Reading a minibinder interface on an Asp23/Gls24 family protein

A lone tyrosine in a loop was the only aromatic residue at this site, among exposed strands, a hydrophobic helix face and several basic side chains. The target was an Asp23/Gls24 family envelope stress response protein, possibly just one domain of it. All structures and binding outcomes here were computed, not measured.

Target: MSAKVTNQYGNIEIDNQVIAQVVYRAAMESYGLVGLAYKSKGIVELLKGENATKGVRVEEVEEDAIAIELYVIIQYGTNISTVANNIIDRVKYVVEKMTGVRVTRIDINVQGIRVK

Starting 84-residue binder: SNYDIKVEVEIKGTKLIITLESGKKVVYELPPALFDEDGDIKDIDILIFFDRDENGDLIIRIEYVFKKGDEDKLIFLKEISVNQ

This is the structural model for those sequences.
Amino acid sequence: MSAKVTNQYGNIEIDNQVIAQVVYRAAMESYGLVGLAYKSKGIVELLKGENATKGVRVEEVEEDAIAIELYVIIQYGTNISTVANNIIDRVKYVVEKMTGVRVTRIDINVQGIRVK
Amino acid sequence: SNYDIKVEVEIKGTKLIITLESGKKVVYELPPALFDEDGDIKDIDILIFFDRDENGDLIIRIEYVFKKGDEDKLIFLKEISVNQ
Repeated sequence: MSAKVTNQYGNIEIDNQVIAQVVYRAAMESYGLVGLAYKSKGIVELLKGENATKGVRVEEVEEDAIAIELYVIIQYGTNISTVANNIIDRVKYVVEKMTGVRVTRIDINVQGIRVK
Repeated sequence: SNYDIKVEVEIKGTKLIITLESGKKVVYELPPALFDEDGDIKDIDILIFFDRDENGDLIIRIEYVFKKGDEDKLIFLKEISVNQ
């Protein structure tokens, strides 16, 4: 699946997996985010390494617009709403700046808490 | 943009206290072996995951992760089903 950017030279398609990588890297800059989560075979897991982008869902809303869902593990003792809002702000800014694709919605789904 | 916070988590003494959106509290006694002589959690991670079953009931899964050598090692898994 891909998002499209139209300019004077035509359409440019950006793979949703590339967008997911940008999202993941931007999100991990936020204090209090431990990592992303994914439900595999009925079990939610904290993702590591090359699987980290599985915690990012990118939905094409319009030709040049996407919605993003993030599944996150938050550090115990942090303010969850502040962490979530910082992730939203950072991800929206970085994705729009780097890809030119509009981000219409970012949903943060808190899937767990890490203590220590 | 939006976020979804379903629960709040607190550790008080050896108790893990999870407060649901409804205000209901789930209390789970953490194994005493996880704590040192000063009452602090040893050098381990406690991972708490939130999920829902097909009826919409909250499932809380707790994993204890020890670091041994250069890998994390899962030691114990507890699952609590909560009818909200």

The binder's first strand paired with target I106, I108 and V110, and its fifth with target Q111, I113 and V115. Each design made swaps in the running best binder and was compared with it.

Y3G/I41W was predicted to reduce affinity. Binder Y3, in the first strand, had rested against target S81, A84 and I108, whereas glycine only grazed I108, and neighboring strand hydrogen bonds disappeared. In a binder loop, W41 leaned on target K116 but lost its backbone hydrogen bond there. Either swap could have been responsible.

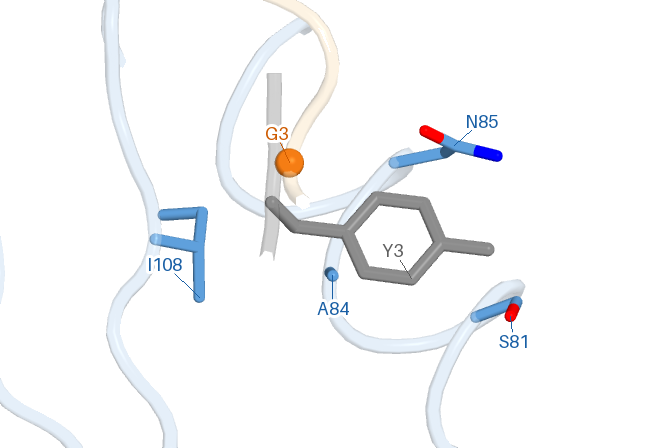
Y3G beside target S81, A84 and I108, with the old side chain gray, the new one orange and target residues blue. Each close-up shows one of several predicted models, with close polar atoms joined by dashes; the discussion ignores those that don't recur across predictions.

N2F/D45Q, modelled against the target, gave about the same affinity. Binder F2 preserved the backbone pairing and touched target D107, while Q45 settled against target R114. Binder D72 lost its salt bridge to target K48, perhaps offsetting these additions.

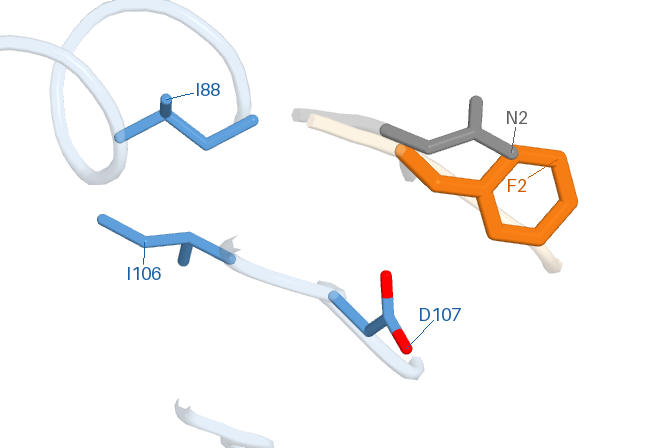
N2F near target I106 and D107.

V9T/F50K was expected to leave the binder less able to bind. Binder V9, in the second strand, had contacted target Y76 and I113, and F50, in the fifth, had covered target Q111, G112 and I113. No reliable pose emerged, so burial of polar groups was only a possible cause.

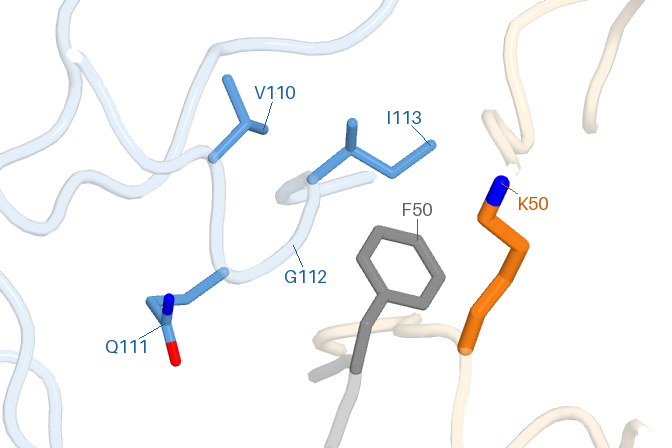
F50K beside target V110 through I113.

The computed effect of S1Y/F50Y was a reduction in binding. Binder S1 had touched target I88 and hydrogen-bonded to the I106 backbone. Added bulk there or a hydroxyl at binder position 50 might have fitted poorly, but the pose was too uncertain to tell.

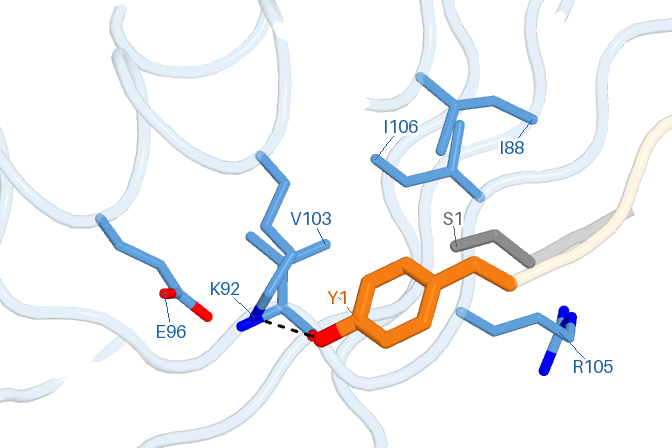
S1Y near target I88 and I106.

Y3N/D4F came out as affinity-neutral in the prediction. Binder N3 gave up the tyrosine's packing, but F4 reached target I80, S81, A84 and V110, at the cost of its strand pairing. One ring apparently stood in for the other against the helix.

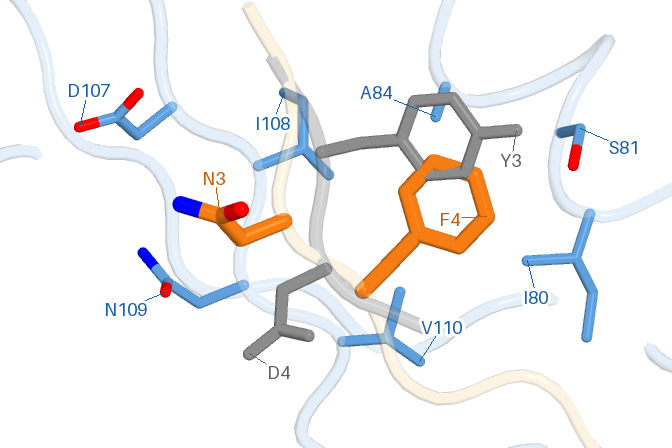
Y3N/D4F among target I80, S81, A84 and V110.

F50W/R61Q was predicted to bind about as strongly. Binder W50 retained the phenylalanine's contacts and hydrogen-bonded to the target V110 backbone. In the binder's sixth strand, Q61 kept the arginine's hydrogen bond to the target V44 backbone and also reached G42 and I43. The extra contacts brought no net benefit.

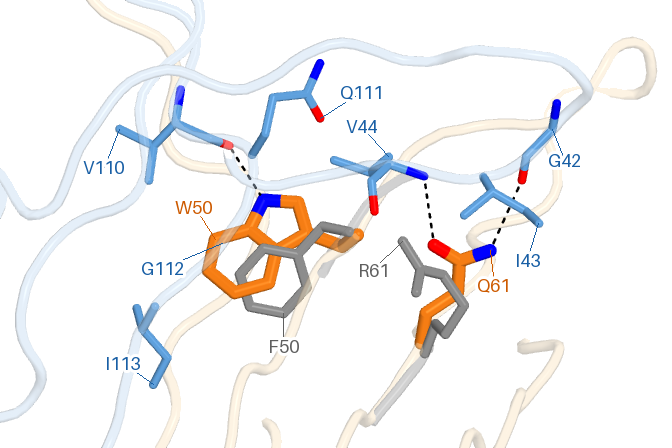
F50W/R61Q with target G42 through V44 and V110 through I113.

For I11V/I46M, the predicted verdict was affinity-neutral. Binder V11, in the second strand, kept its backbone hydrogen bond to target Y76 but no longer reached V115. Binder M46 paired and packed with target V115 as isoleucine had, suggesting some tolerance in side-chain shape.

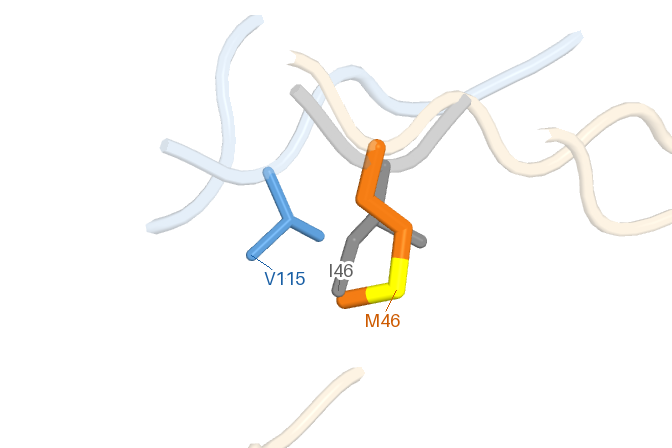
I46M beside target V115.

V9N/D45N showed a large loss in modelled affinity and gave no trustworthy pose. It placed an amide at the binder's hydrophobic contact with target Y76 and I113 and removed a negative charge near target R114 and K116. Since D45Q had been tolerated, position 9 looked the likelier culprit.

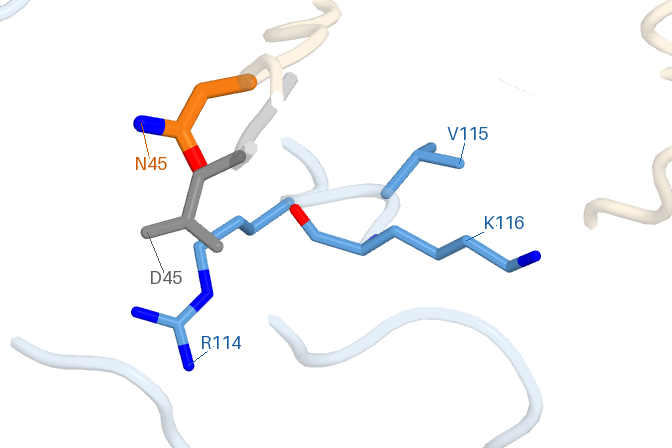
D45N near target R114, V115 and K116.

I18V/D72E was expected to make the binder better able to bind, and became the running best. Binder position 18, in the third strand, had no lasting target contact either way. In the seventh, E72 only brushed target K48, where aspartate had formed a salt bridge. The contacts did not explain the gain.

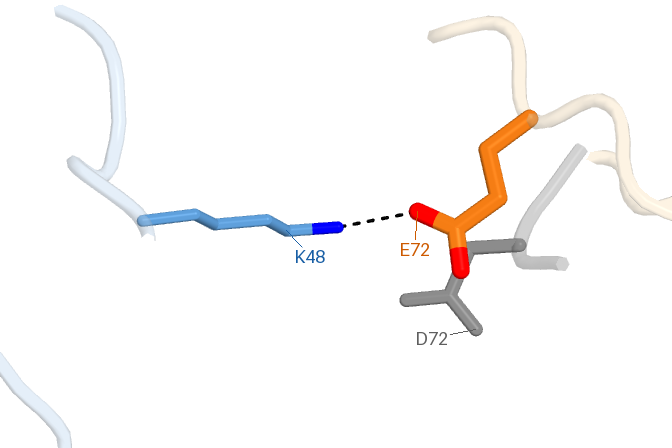
D72E near target K48.

The predicted effect of I11M/I41L was an improvement, and both swaps were carried forward. Binder M11 kept the hydrogen bond to target Y76 and the contact with V115, though it stopped packing on Y76. Binder L41 added a backbone hydrogen bond to its packing on target K116, and E72 gained a salt bridge to target R114. A snugger fit around that end of the target strand may have helped.

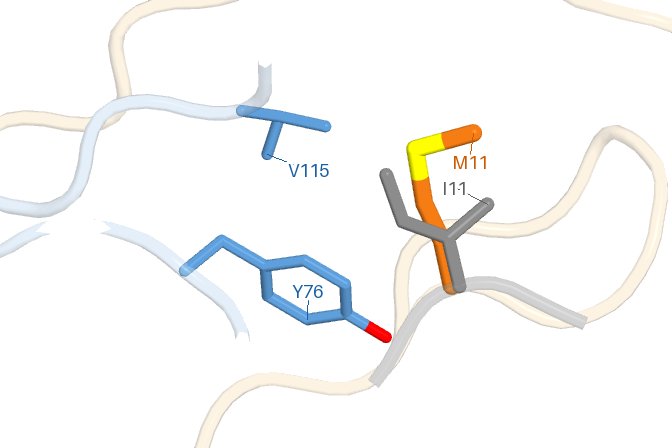
I11M with target Y76 and V115.

V65W/E72D was classed by the prediction as strongly affinity-reducing. Binder V65, in the sixth strand, had skimmed target R114, and tryptophan found no stable contact. The shorter D72 kept its salt bridge to target K48 but lost R114, as did binder D45. Weaker charge pairing was a plausible cause.

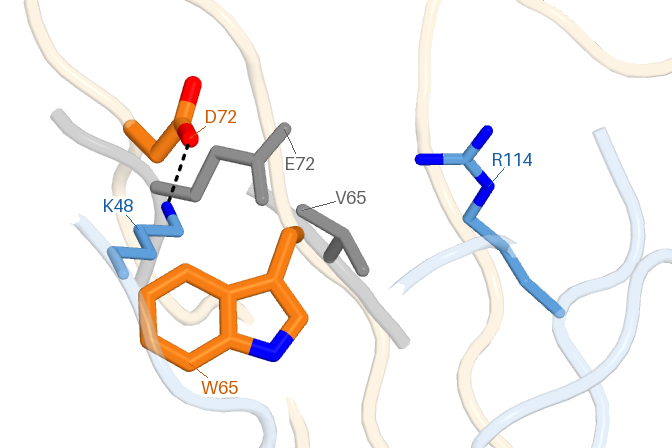
V65W/E72D near target K48 and R114.

I5T/F50N was expected to bind far less strongly. Binder T5, in a loop, left target I80 and S81 for V110. Binder N50 added hydrogen bonds to the target backbone but uncovered G112 and I113. Polar contacts seemed a poor substitute for hydrophobic cover.

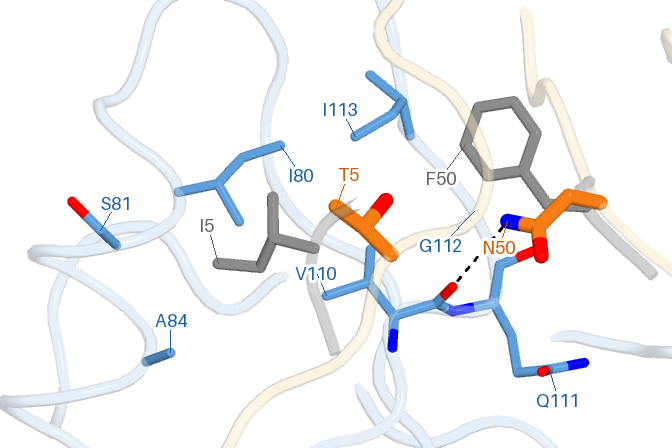
I5T/F50N with target I80, S81 and V110 through I113.

The computed call on F50W/V65S was a large reduction in affinity. Binder W50 made the same contacts as before, S65 had no persistent ones, and binder packing on target Y76, V115 and R114 thinned. Tryptophan had been tolerated earlier, in a different background, so V65 may have supported the binder's own sheet.

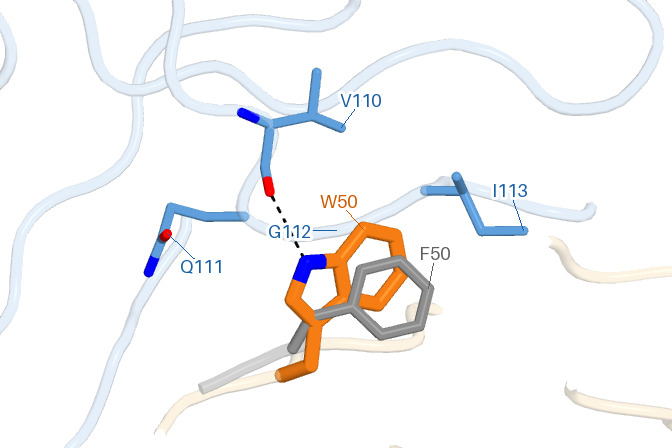
F50W beside target V110 through I113.

V9T/F50I produced a large predicted loss in affinity, without a dependable pose. Isoleucine kept binder position 50 hydrophobic but lacked the flat ring that had lain over target G112. Threonine again made binder position 9 more polar, so the two effects could not be separated.

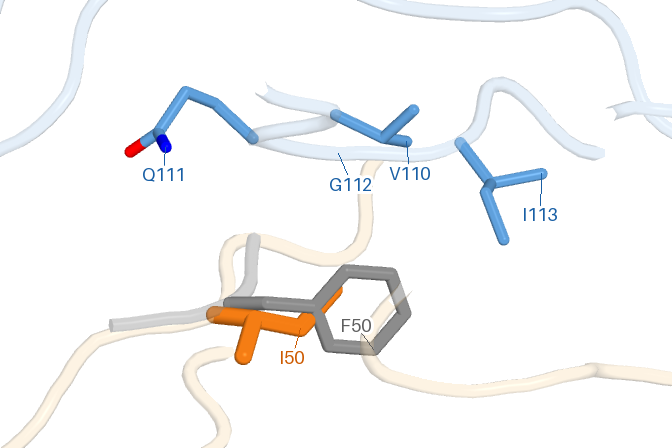
F50I beside target V110 through I113.

E10Q/L41N was expected to leave the binder less able to bind. Binder position 10 hardly touched target Y76 in either form. Binder N41 kept the backbone hydrogen bond to target K116 but lost the packing, and D45 lost its salt bridge to target R114. Leucine probably suited the lysine's aliphatic stem better.

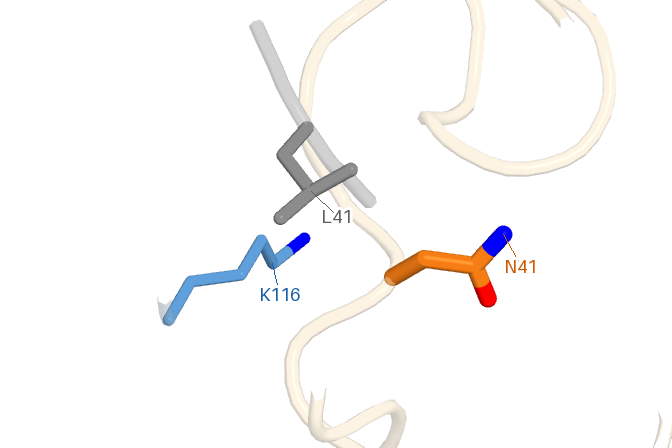
L41N near target K116, with the old binder laid onto the new pose.

The modelled effect of F50Q/D51Y was a large reduction in binding. Binder Q50 retained only its backbone pairing with target Q111. Next door, Y51 touched target G42 and V44 but gave up the aspartate's salt bridge to K39. Both losses could have mattered.

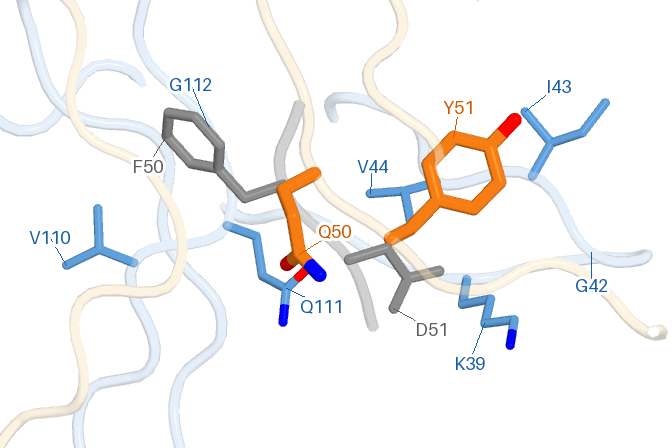
F50Q/D51Y with target K39, V44, Q111 and G112.

D51W/R61V fell into the strongly affinity-reducing class by prediction. Binder W51 lay against target K39 and V44 with no charge to offer, and V61 could not hydrogen-bond to the V44 backbone as arginine and glutamine had. This patch appeared to need polar partners.

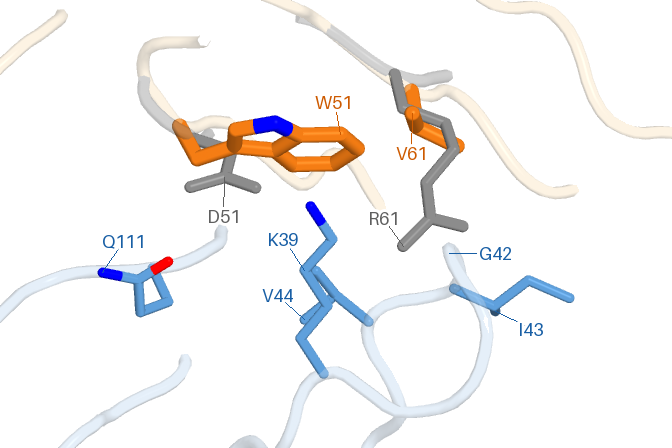
D51W/R61V near target K39 and V44.

N2G/I5F was predicted to bind more strongly and became the running best. Binder G2 kept the pairing with target I106 and I108, which required only backbone. Binder F5 spanned target I80, V110 and I113, while V9 and F50 withdrew from I113. The ring plausibly filled the space between helix and strands, though neither swap was tested alone.

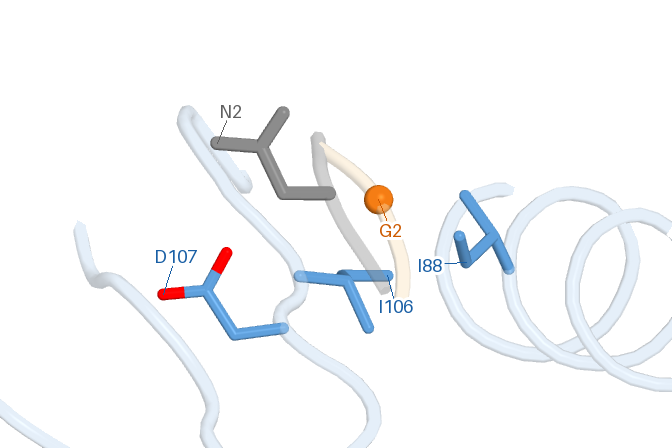
N2G near target I106 and D107.

V9T/K68D was assessed as strongly reducing predicted affinity. Binder T9 only skirted target Y76, which valine had packed against, and position 68, in the sixth strand, made no sustained target contact in either form. Every design with a polar residue at binder position 9 had fared worse, though each carried a second swap.

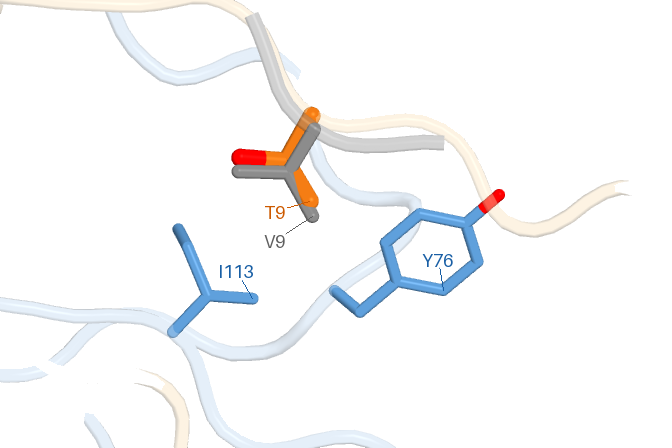
V9T near target Y76 and I113.

The overall best design carried N2G/I5F/I11M/I18V/I41L/D72E. It had a confidently modelled interface and far better predicted binding than the start.

Final binder: SGYDFKVEVEMKGTKLIVTLESGKKVVYELPPALFDEDGDLKDIDILIFFDRDENGDLIIRIEYVFKKGDEEKLIFLKEISVNQ

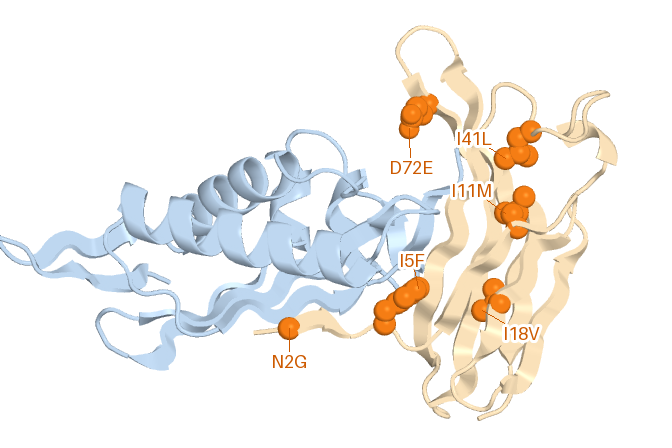
The final complex, with the target pale blue, the binder pale orange and side chains that differ from the start as orange spheres.

The predictions favored keeping backbone pairing from the binder's first strand to target I106 and I108, and from binder positions 46, 48 and 50 to target V115, I113 and Q111. Around that frame they favored hydrophobic cover: a ring at binder position 3 or 4 against the helix, phenylalanine at 5 near target I80 and V110, and phenylalanine at 50 over target G112. Binder V9 and M11 suited target Y76, and L41 suited target K116. Binder F49, never varied, covered target V44 and I73.

At the charged edges, the predictions favored binder D51 facing target K39, D45 and E72 facing target R114, and a long hydrogen-bond donor at 61 for the target V44 backbone. They argued against polar swaps at binder positions 5 and 9, non-aromatic residues at 50, aromatics at 51 and replacing V65. Because swaps always came in pairs, each single-position preference remained an inference.